Mutating a nanobody against the toxin RelG

Target, RelG: MVWTIEFQEKPLKQLEKLGKTNATRIVSFLTDRIAMDGNPRRTGQALQGSELGNYWRYRVGDYRILCDIQDNKLVVLVIEIGHRKEVYR

Starting nanobody: QVQLVESGGGLVQAGGSLRLSCAASGITFSRYRMGWYRQAPGKERELVAGIMILVDKPYYADSVKGRFTISRDNAKNTVYLQMNSLKPEDTAVYYCAATSLRRPDEPYWGQGTQVTVSS

Backbone model:
């Protein structure tokens, strides 16, 4: 089974602002390690309060990647990209 | 509204080179994965190469790795496929495709450009 990575508007804008190096690290992680693995829940962790474990968070360097894992569509939907230093506001 | 216009196809001898271009209009280029597909007579359309514009991340089919190179010019909303060391089995109609990062299940397709490699 082949999973597809989709992006909401906010994370696309965030990727555009990160610069090529950081954006490439994040996208390569999602495509090469998450989508191609065949099990998007093999790494990362479920968010607390996430019914059935659909909301999942991954770490890539100092970034946290929030996703909605849509099993029916075989889609990992990227909802938000956060930087560790910016999470505590 | 969305248009993909391929060019650069033609007849070439085995071992030769061609450079395909795909000019895109009506899309926000950075929001797309651009790809080249090909279809030979009697065969299914197959992926050749693609690039995620946002992050300059190319990928290639095993059959063309080391011979073909995908690149882009963001100012012109154009992707290129440099095809070197061409073989008769590369003969096909080559199609440009644009796949939205937000809605990847509905790609846009160009009309195609014929590449013929003679032995």
């Amino acid at each position: 089974m082949v999973w597809t990575i989709e992006f909401q508007e906010k994370p696309l804008k965030q990727l555009e602002k990160l610069g090529k190096t950081n954006a490439t690290r994040i996208v390569s992680f999602l495509t090469d390690r998450i989508a191609m693995d065949g099990n998007p829940r093999r790494t990362g962790q479920a968010l607390q309060g996430s019914e059935l474990g659909n909301y999942w968070r991954y770490r890539v360097g100092d970034y946290r990647i929030l996703c909605d894992i849509q099993d029916n569509k075989l889609v990992v939907l990227v909802i938000e990209i956060g930087h560790r230093k910016e999470v505590y506001r | 509204q969305v248009q993909l216009v391929e060019s650069g196809g033609g007849l070439v001898q085995a071992g030769g080179s061609l450079r395909l271009s795909c000019a895109a209009s009506g899309i926000t280029f950075s929001r797309y994965r651009m790809g080249w597909y090909r279809q030979a007579p009697g065969k299914e359309r197959e992926l050749v190469a693609g690039i995620m514009i946002l992050v300059d991340k190319p990928y290639y089919a095993d059959s063309v790795k080391g011979r073909f190179t995908i690149s882009r010019d963001n100012a012109k909303n154009t992707v290129y496929l440099q095809m070197n060391s061409l073989k008769p089995e590369d003969t096909a109609v080559y199609y440009c495709a644009a796949t939205s990062l937000r809605r990847p299940d509905e790609p846009y397709w160009g009309q195609g450009t014929q590449v013929t490699v003679s032995s």

The site spanned a RelG strand (T4 to F7), the loop residue Q8, and helical surface from E9 to M36 that mixed charged and hydrophobic side chains. All structures and binding effects here were computed, not measured. Numbering is sequential along each chain, with no antibody scheme. Mutations are always in the nanobody, and each mutant was compared with the working design, the best up to that point.

The first mutation was R31→K in CDR1, where arginine formed salt bridges with RelG's E9 and E16 and rested against L12. It weakened predicted binding and was dropped. No reliable pose emerged, perhaps because lysine's single amine cannot span two acids as arginine's broad tip can.

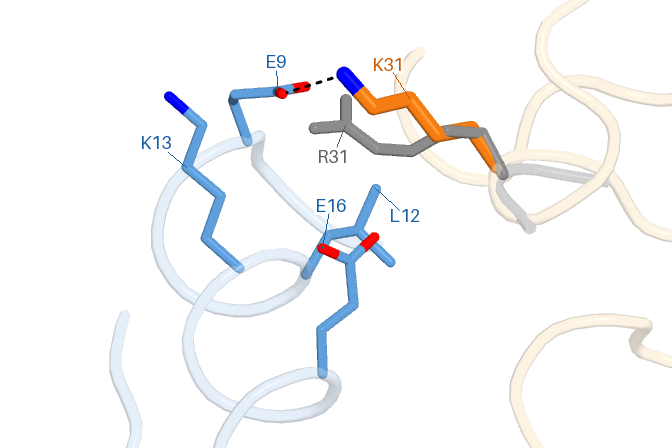
R31→K near RelG's E9, L12 and E16, with the old side chain gray, the new one orange and target residues blue. In every panel, a dashed line is a polar contact in that particular model; a bond that most other predictions lack is treated as absent in the text.

Next came S30→I with V55→K. S30 grazed RelG's E16, while V55 in CDR2 lay against A23, T24 and V27. Were the nanobody to take on both, the expected result would be a loss of binding. The pose became uncertain. Lysine may suit that largely nonpolar patch poorly, though neither mutation was tested alone.

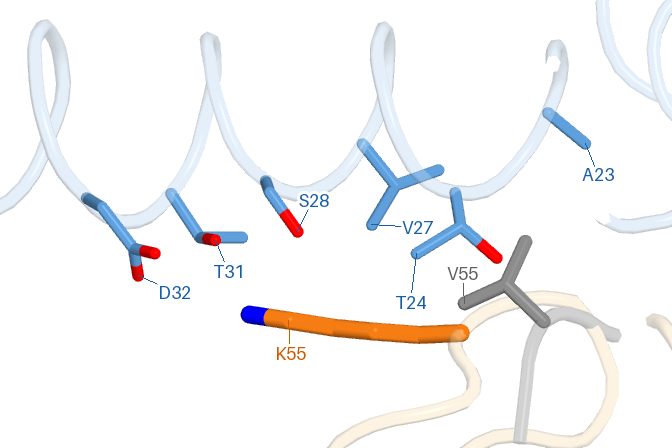
V55→K overlaid on the earlier pose, near RelG's A23, T24 and V27.

R102→Y replaced a CDR3 arginine that paired with RelG's E9 and touched L12. In this mutant, predicted recognition of the target was poorer, with no dependable pose. Tyrosine cannot form that salt bridge, which probably explains the loss.

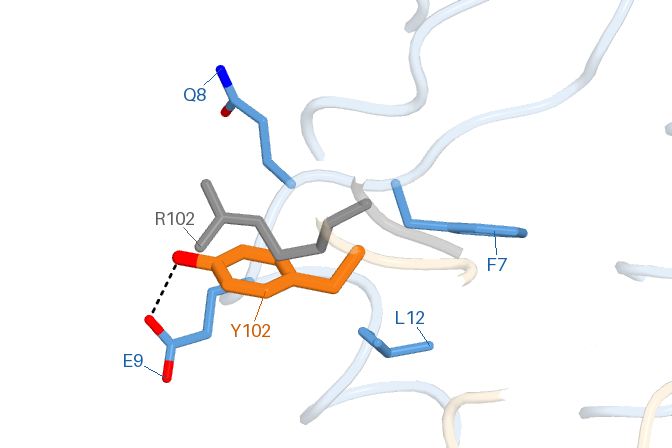
R102→Y beside RelG's F7, Q8, E9 and L12.

K57→Y changed a CDR2 lysine that touched RelG's S28 and formed a salt bridge with D32. Versus the working design, this mutant was predicted to be the far stronger binder, and it took over. Tyrosine lay across V27, S28, T31 and D32 and hydrogen-bonded to D32, while the nanobody's Y59 gained contact with T31. Broad coverage of the helix seemed worth more than the charge pair.

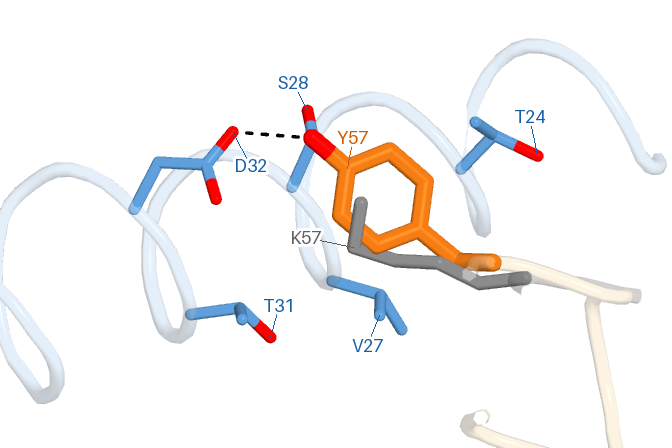
K57→Y beside RelG's V27, S28, T31 and D32.

Y59→W was paired with R102→K. Y59 touched RelG's T31, and R102 now contacted Q8 and the F7 backbone as well as E9 and L12. Bottom line: predicted binding was about the same, so the working design stayed. Tryptophan made no lasting contact, but lysine kept the E9 salt bridge and L12 contact, suggesting that charge mattered most at 102.

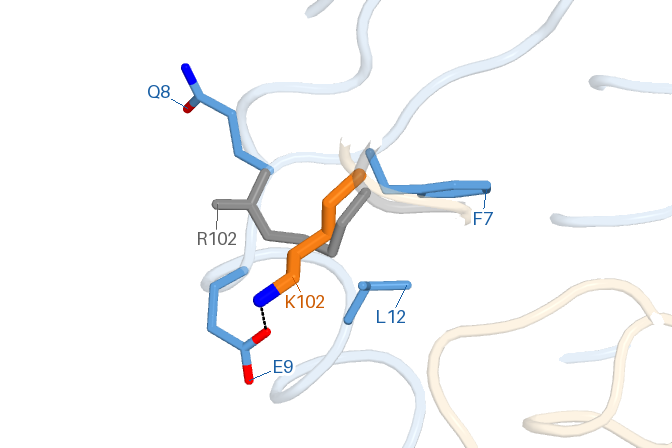
R102→K beside RelG's F7, Q8, E9 and L12.

R33→N and P104→Y altered an arginine hydrogen-bonded to RelG's I5 backbone and a proline lying against T4 and E6. The pair weakened predicted binding. Asparagine only brushed I5 and tyrosine found no steady partner, so both changes may have loosened the hold on the strand.

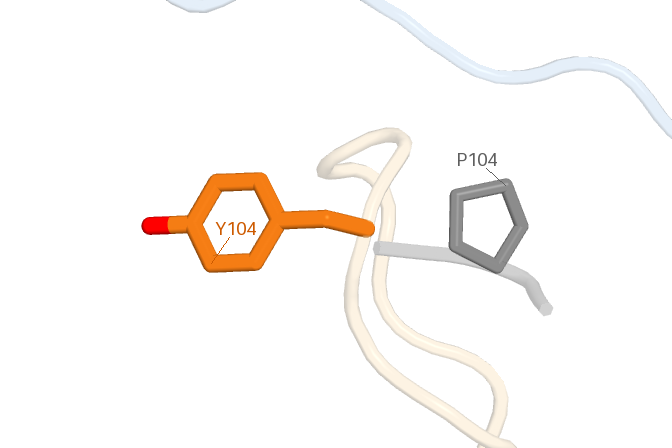
P104→Y with the old binder overlaid on the new pose, and no target residue near enough to draw.

R103→S replaced a CDR3 arginine with no consistent target contact. Adopting it would be expected to leave binding essentially unchanged, and it was not kept. Serine hydrogen-bonded to RelG's E6 and paired backbone to backbone with F7, yet these new contacts brought no clear benefit.

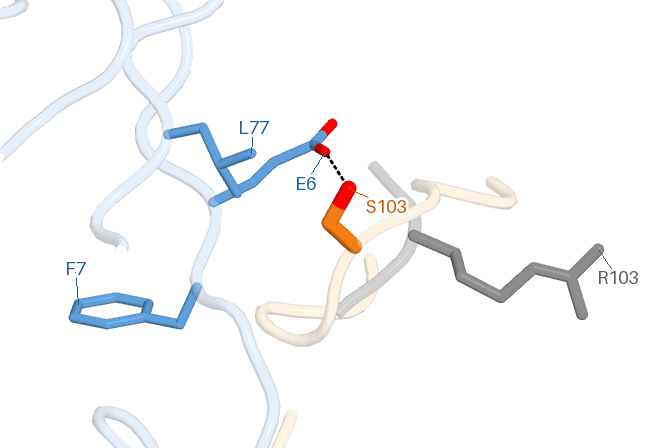
R103→S near RelG's E6, F7 and L77.

R31→K returned alongside L54→K, changing the arginine between RelG's E9 and E16 and a CDR2 leucine against L15 and E16. Predicted recognition was far poorer, and no convincing pose was found. R31→K had already hurt in the starting design, and a charge beside L15 may have added to the damage.

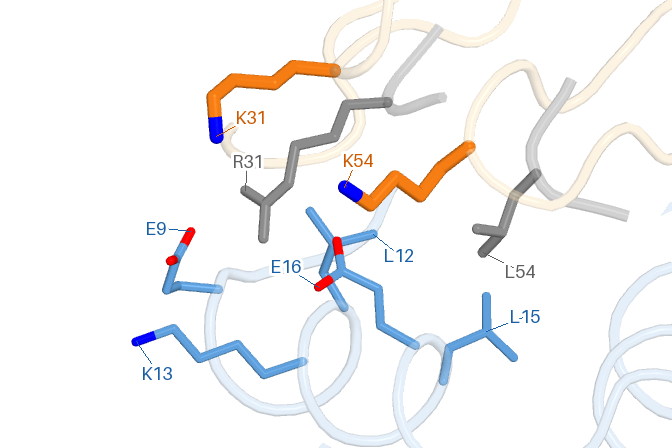
L54→K and R31→K near RelG's E9, L12, L15 and E16.

R31→Y put an aromatic ring in place of that same arginine and its two salt bridges. This mutant was predicted to be much the weaker binder, with an unresolved pose. Together with the lysine result, this suggested that both arginine's charge and its shape mattered.

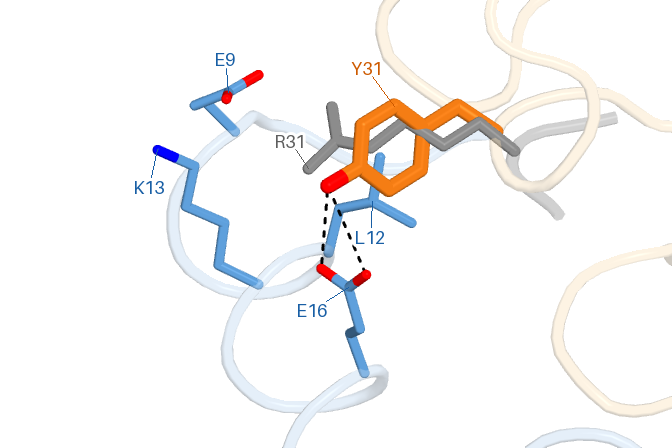
R31→Y near RelG's E9, L12 and E16.

M52→I came with R103→S. M52 in CDR2 touched RelG's V27, and R103 had no regular partner. The verdict was greatly improved predicted binding, making this the working design. Isoleucine still touched V27, and serine again engaged E6 and F7. Since R103→S alone had been neutral, M52→I probably drove the gain, by itself or together with serine. The contacts did not show why, though a stiffer, branched side chain might fit more snugly.

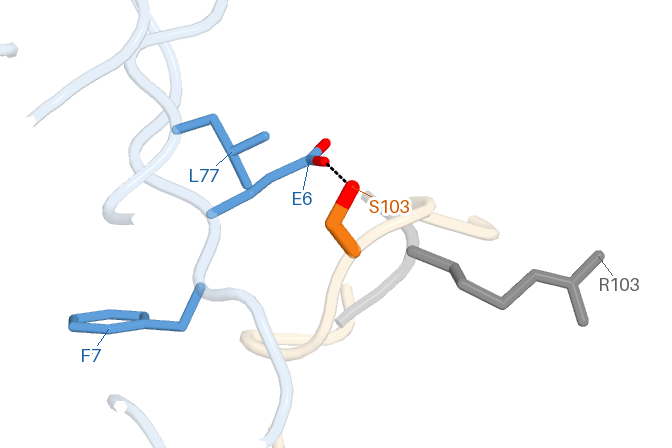
R103→S, here accompanying M52→I, near RelG's E6 and F7.

Y57→K and P104→L changed the tyrosine covering RelG's V27, S28, T31 and D32 and a proline that now only skimmed E6. Together they weakened predicted binding. Leucine reached T4 and E6, and lysine regained the D32 salt bridge. However, lysine covered less helix, and the nanobody's L47 and Y59 lost contact with RelG's M36, and Y59 with T31 too. That fitted the earlier preference for tyrosine.

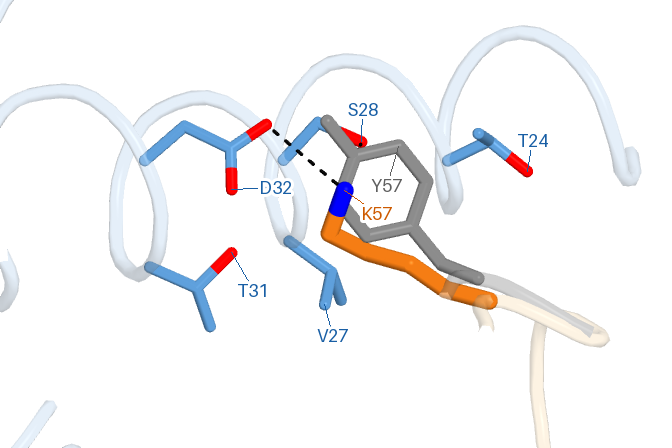
Y57→K beside RelG's V27, S28, T31 and D32.

S103→G with P104→T replaced the serine bonded to RelG's E6 and F7 and the proline at the edge of E6. The expected result of taking on both was an improvement in binding, and both were carried forward. Neither new residue made much contact. Instead, the nanobody's R102 regained its hydrogen bond to the F7 backbone, and its D105 no longer sat close to the like-charged E6. A more flexible loop may have settled better and eased that repulsion.

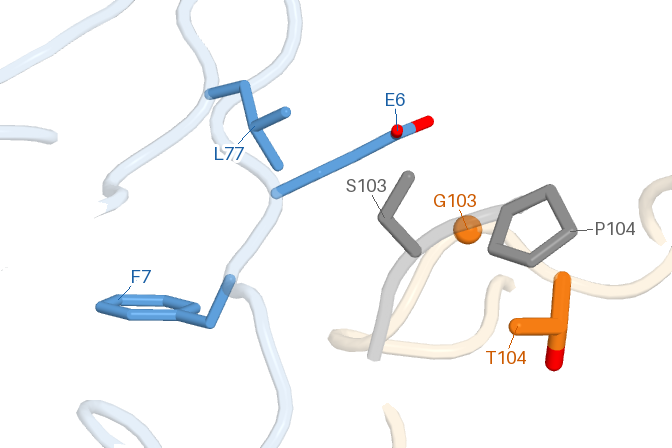
S103→G and P104→T near RelG's E6 and F7.

R33→T and R102→S swapped out the arginine bonded to RelG's I5 backbone and the one engaging F7, Q8, E9 and L12. Predicted recognition was poorer in this mutant. Threonine made no stable contact, and serine only brushed E6, F7 and L12. Both residues were probably too short, and serine lacked the charge for E9.

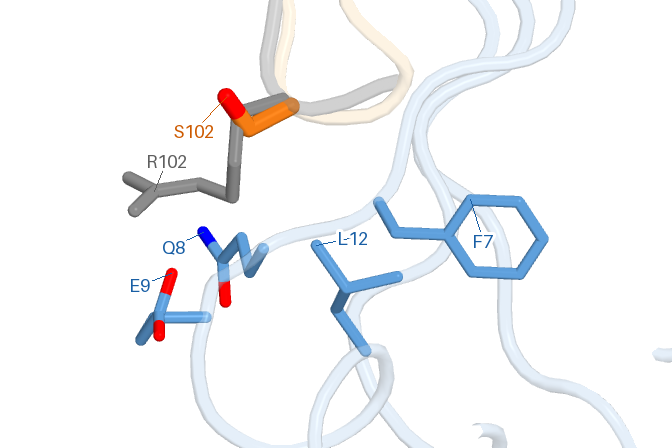
R102→S beside RelG's F7, Q8, E9 and L12.

L54→I and D56→K altered the leucine against RelG's L15 and E16 and an aspartate just within reach of K20. Against the working design, this was predicted to be a far weaker binder. Isoleucine kept the same partners, lysine had none, and the nanobody's L47 and Y59 lost RelG's M36. Repulsion from K20 or a poorer fit of isoleucine could be responsible.

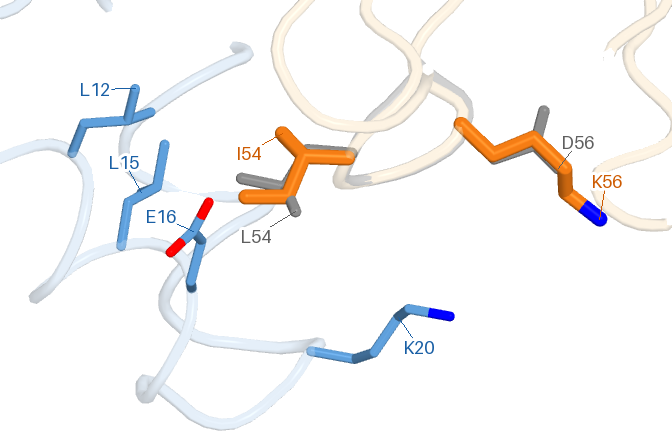
L54→I and D56→K near RelG's L15, E16 and K20.

R31→L with V55→N replaced the arginine bridging RelG's E9 and E16 and the valine on A23, T24 and V27. Bottom line on these: poorer predicted binding. The pose shifted, with leucine touching only E16 and asparagine hydrogen-bonding to S28 and T31. The nanobody's R33 gained a salt bridge with E6, but I52 left V27 and L54 left L15. The new polar contacts apparently could not repay the lost salt bridges and hydrophobic fit.

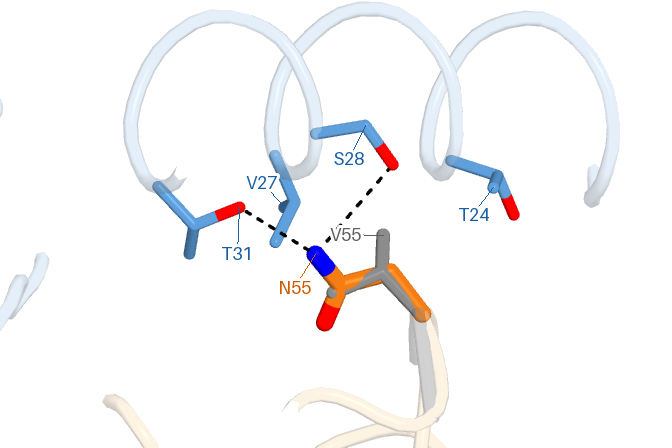
V55→N with the old binder overlaid on the new pose, near RelG's V27, S28 and T31.

R31→M was combined with L101→P. Besides R31's salt bridges, this involved a CDR3 leucine that paired backbone to backbone with RelG's F7 and nestled against F7 and L12. The combination sharply weakened predicted binding and left no trustworthy pose. Methionine has no charge and proline no backbone NH to donate, so either could have removed an anchor.

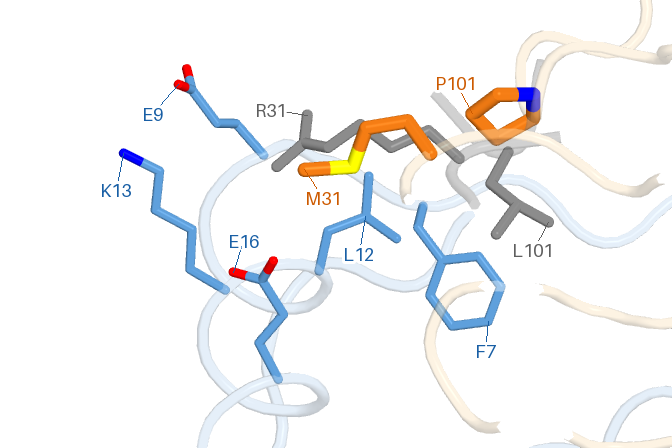
L101→P and R31→M near RelG's F7, E9, L12 and E16.

L101→D and R102→G changed that leucine on RelG's F7 and L12 and the neighboring arginine paired with E9. Were the nanobody to adopt both, a large loss of binding would be expected. The model could not place the mutant with confidence. Aspartate would put an acid on a hydrophobic patch near E9, just as glycine removed the balancing positive charge.

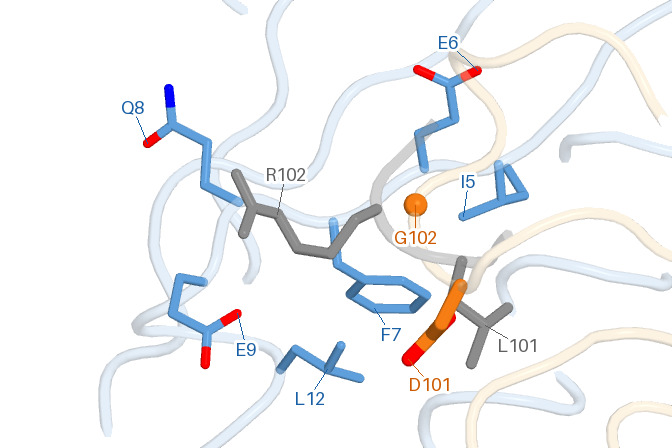
R102→G and L101→D overlaid on the earlier pose, near RelG's F7, E9 and L12.

The best design overall carried M52→I, K57→Y, R103→G and P104→T. It had a confidently modelled interface and was predicted to bind far better than the start.

Final nanobody: QVQLVESGGGLVQAGGSLRLSCAASGITFSRYRMGWYRQAPGKERELVAGIIILVDYPYYADSVKGRFTISRDNAKNTVYLQMNSLKPEDTAVYYCAATSLRGTDEPYWGQGTQVTVSS

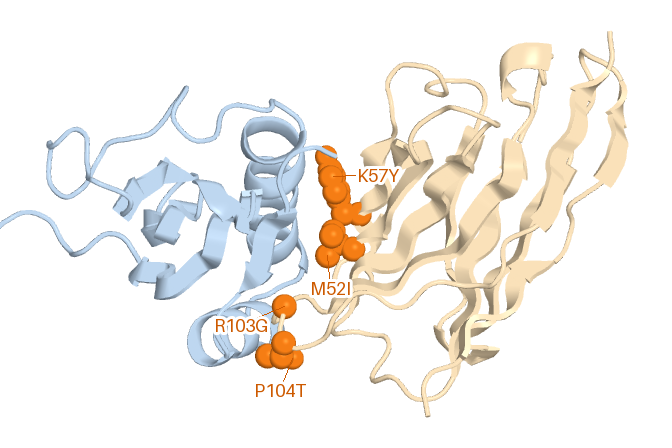
The final complex, with RelG pale blue, the nanobody pale orange and the changed side chains as orange spheres.

For this target, the predictions favor positive charge facing RelG's E9 and E16: arginine specifically at nanobody position 31, and arginine or possibly lysine at 102. Along RelG's strand, they favor keeping R33 to reach the I5 backbone and L101 to pair with F7 and cover L12. On the helical surface, they favor hydrophobic I52, L54 and V55 against RelG's L15, A23 and V27, and tyrosine at 57 across V27 to D32, with the nanobody's L47 and Y59 reaching M36.

Positions 103 and 104 seemed to matter more for loop shape than for direct contact, and did best as glycine and threonine. The predictions argue against stripping the arginines at the interface, putting charges on hydrophobic patches, placing proline at 101, or bringing like charges near RelG's E6 and K20, though much of that evidence came from paired mutations.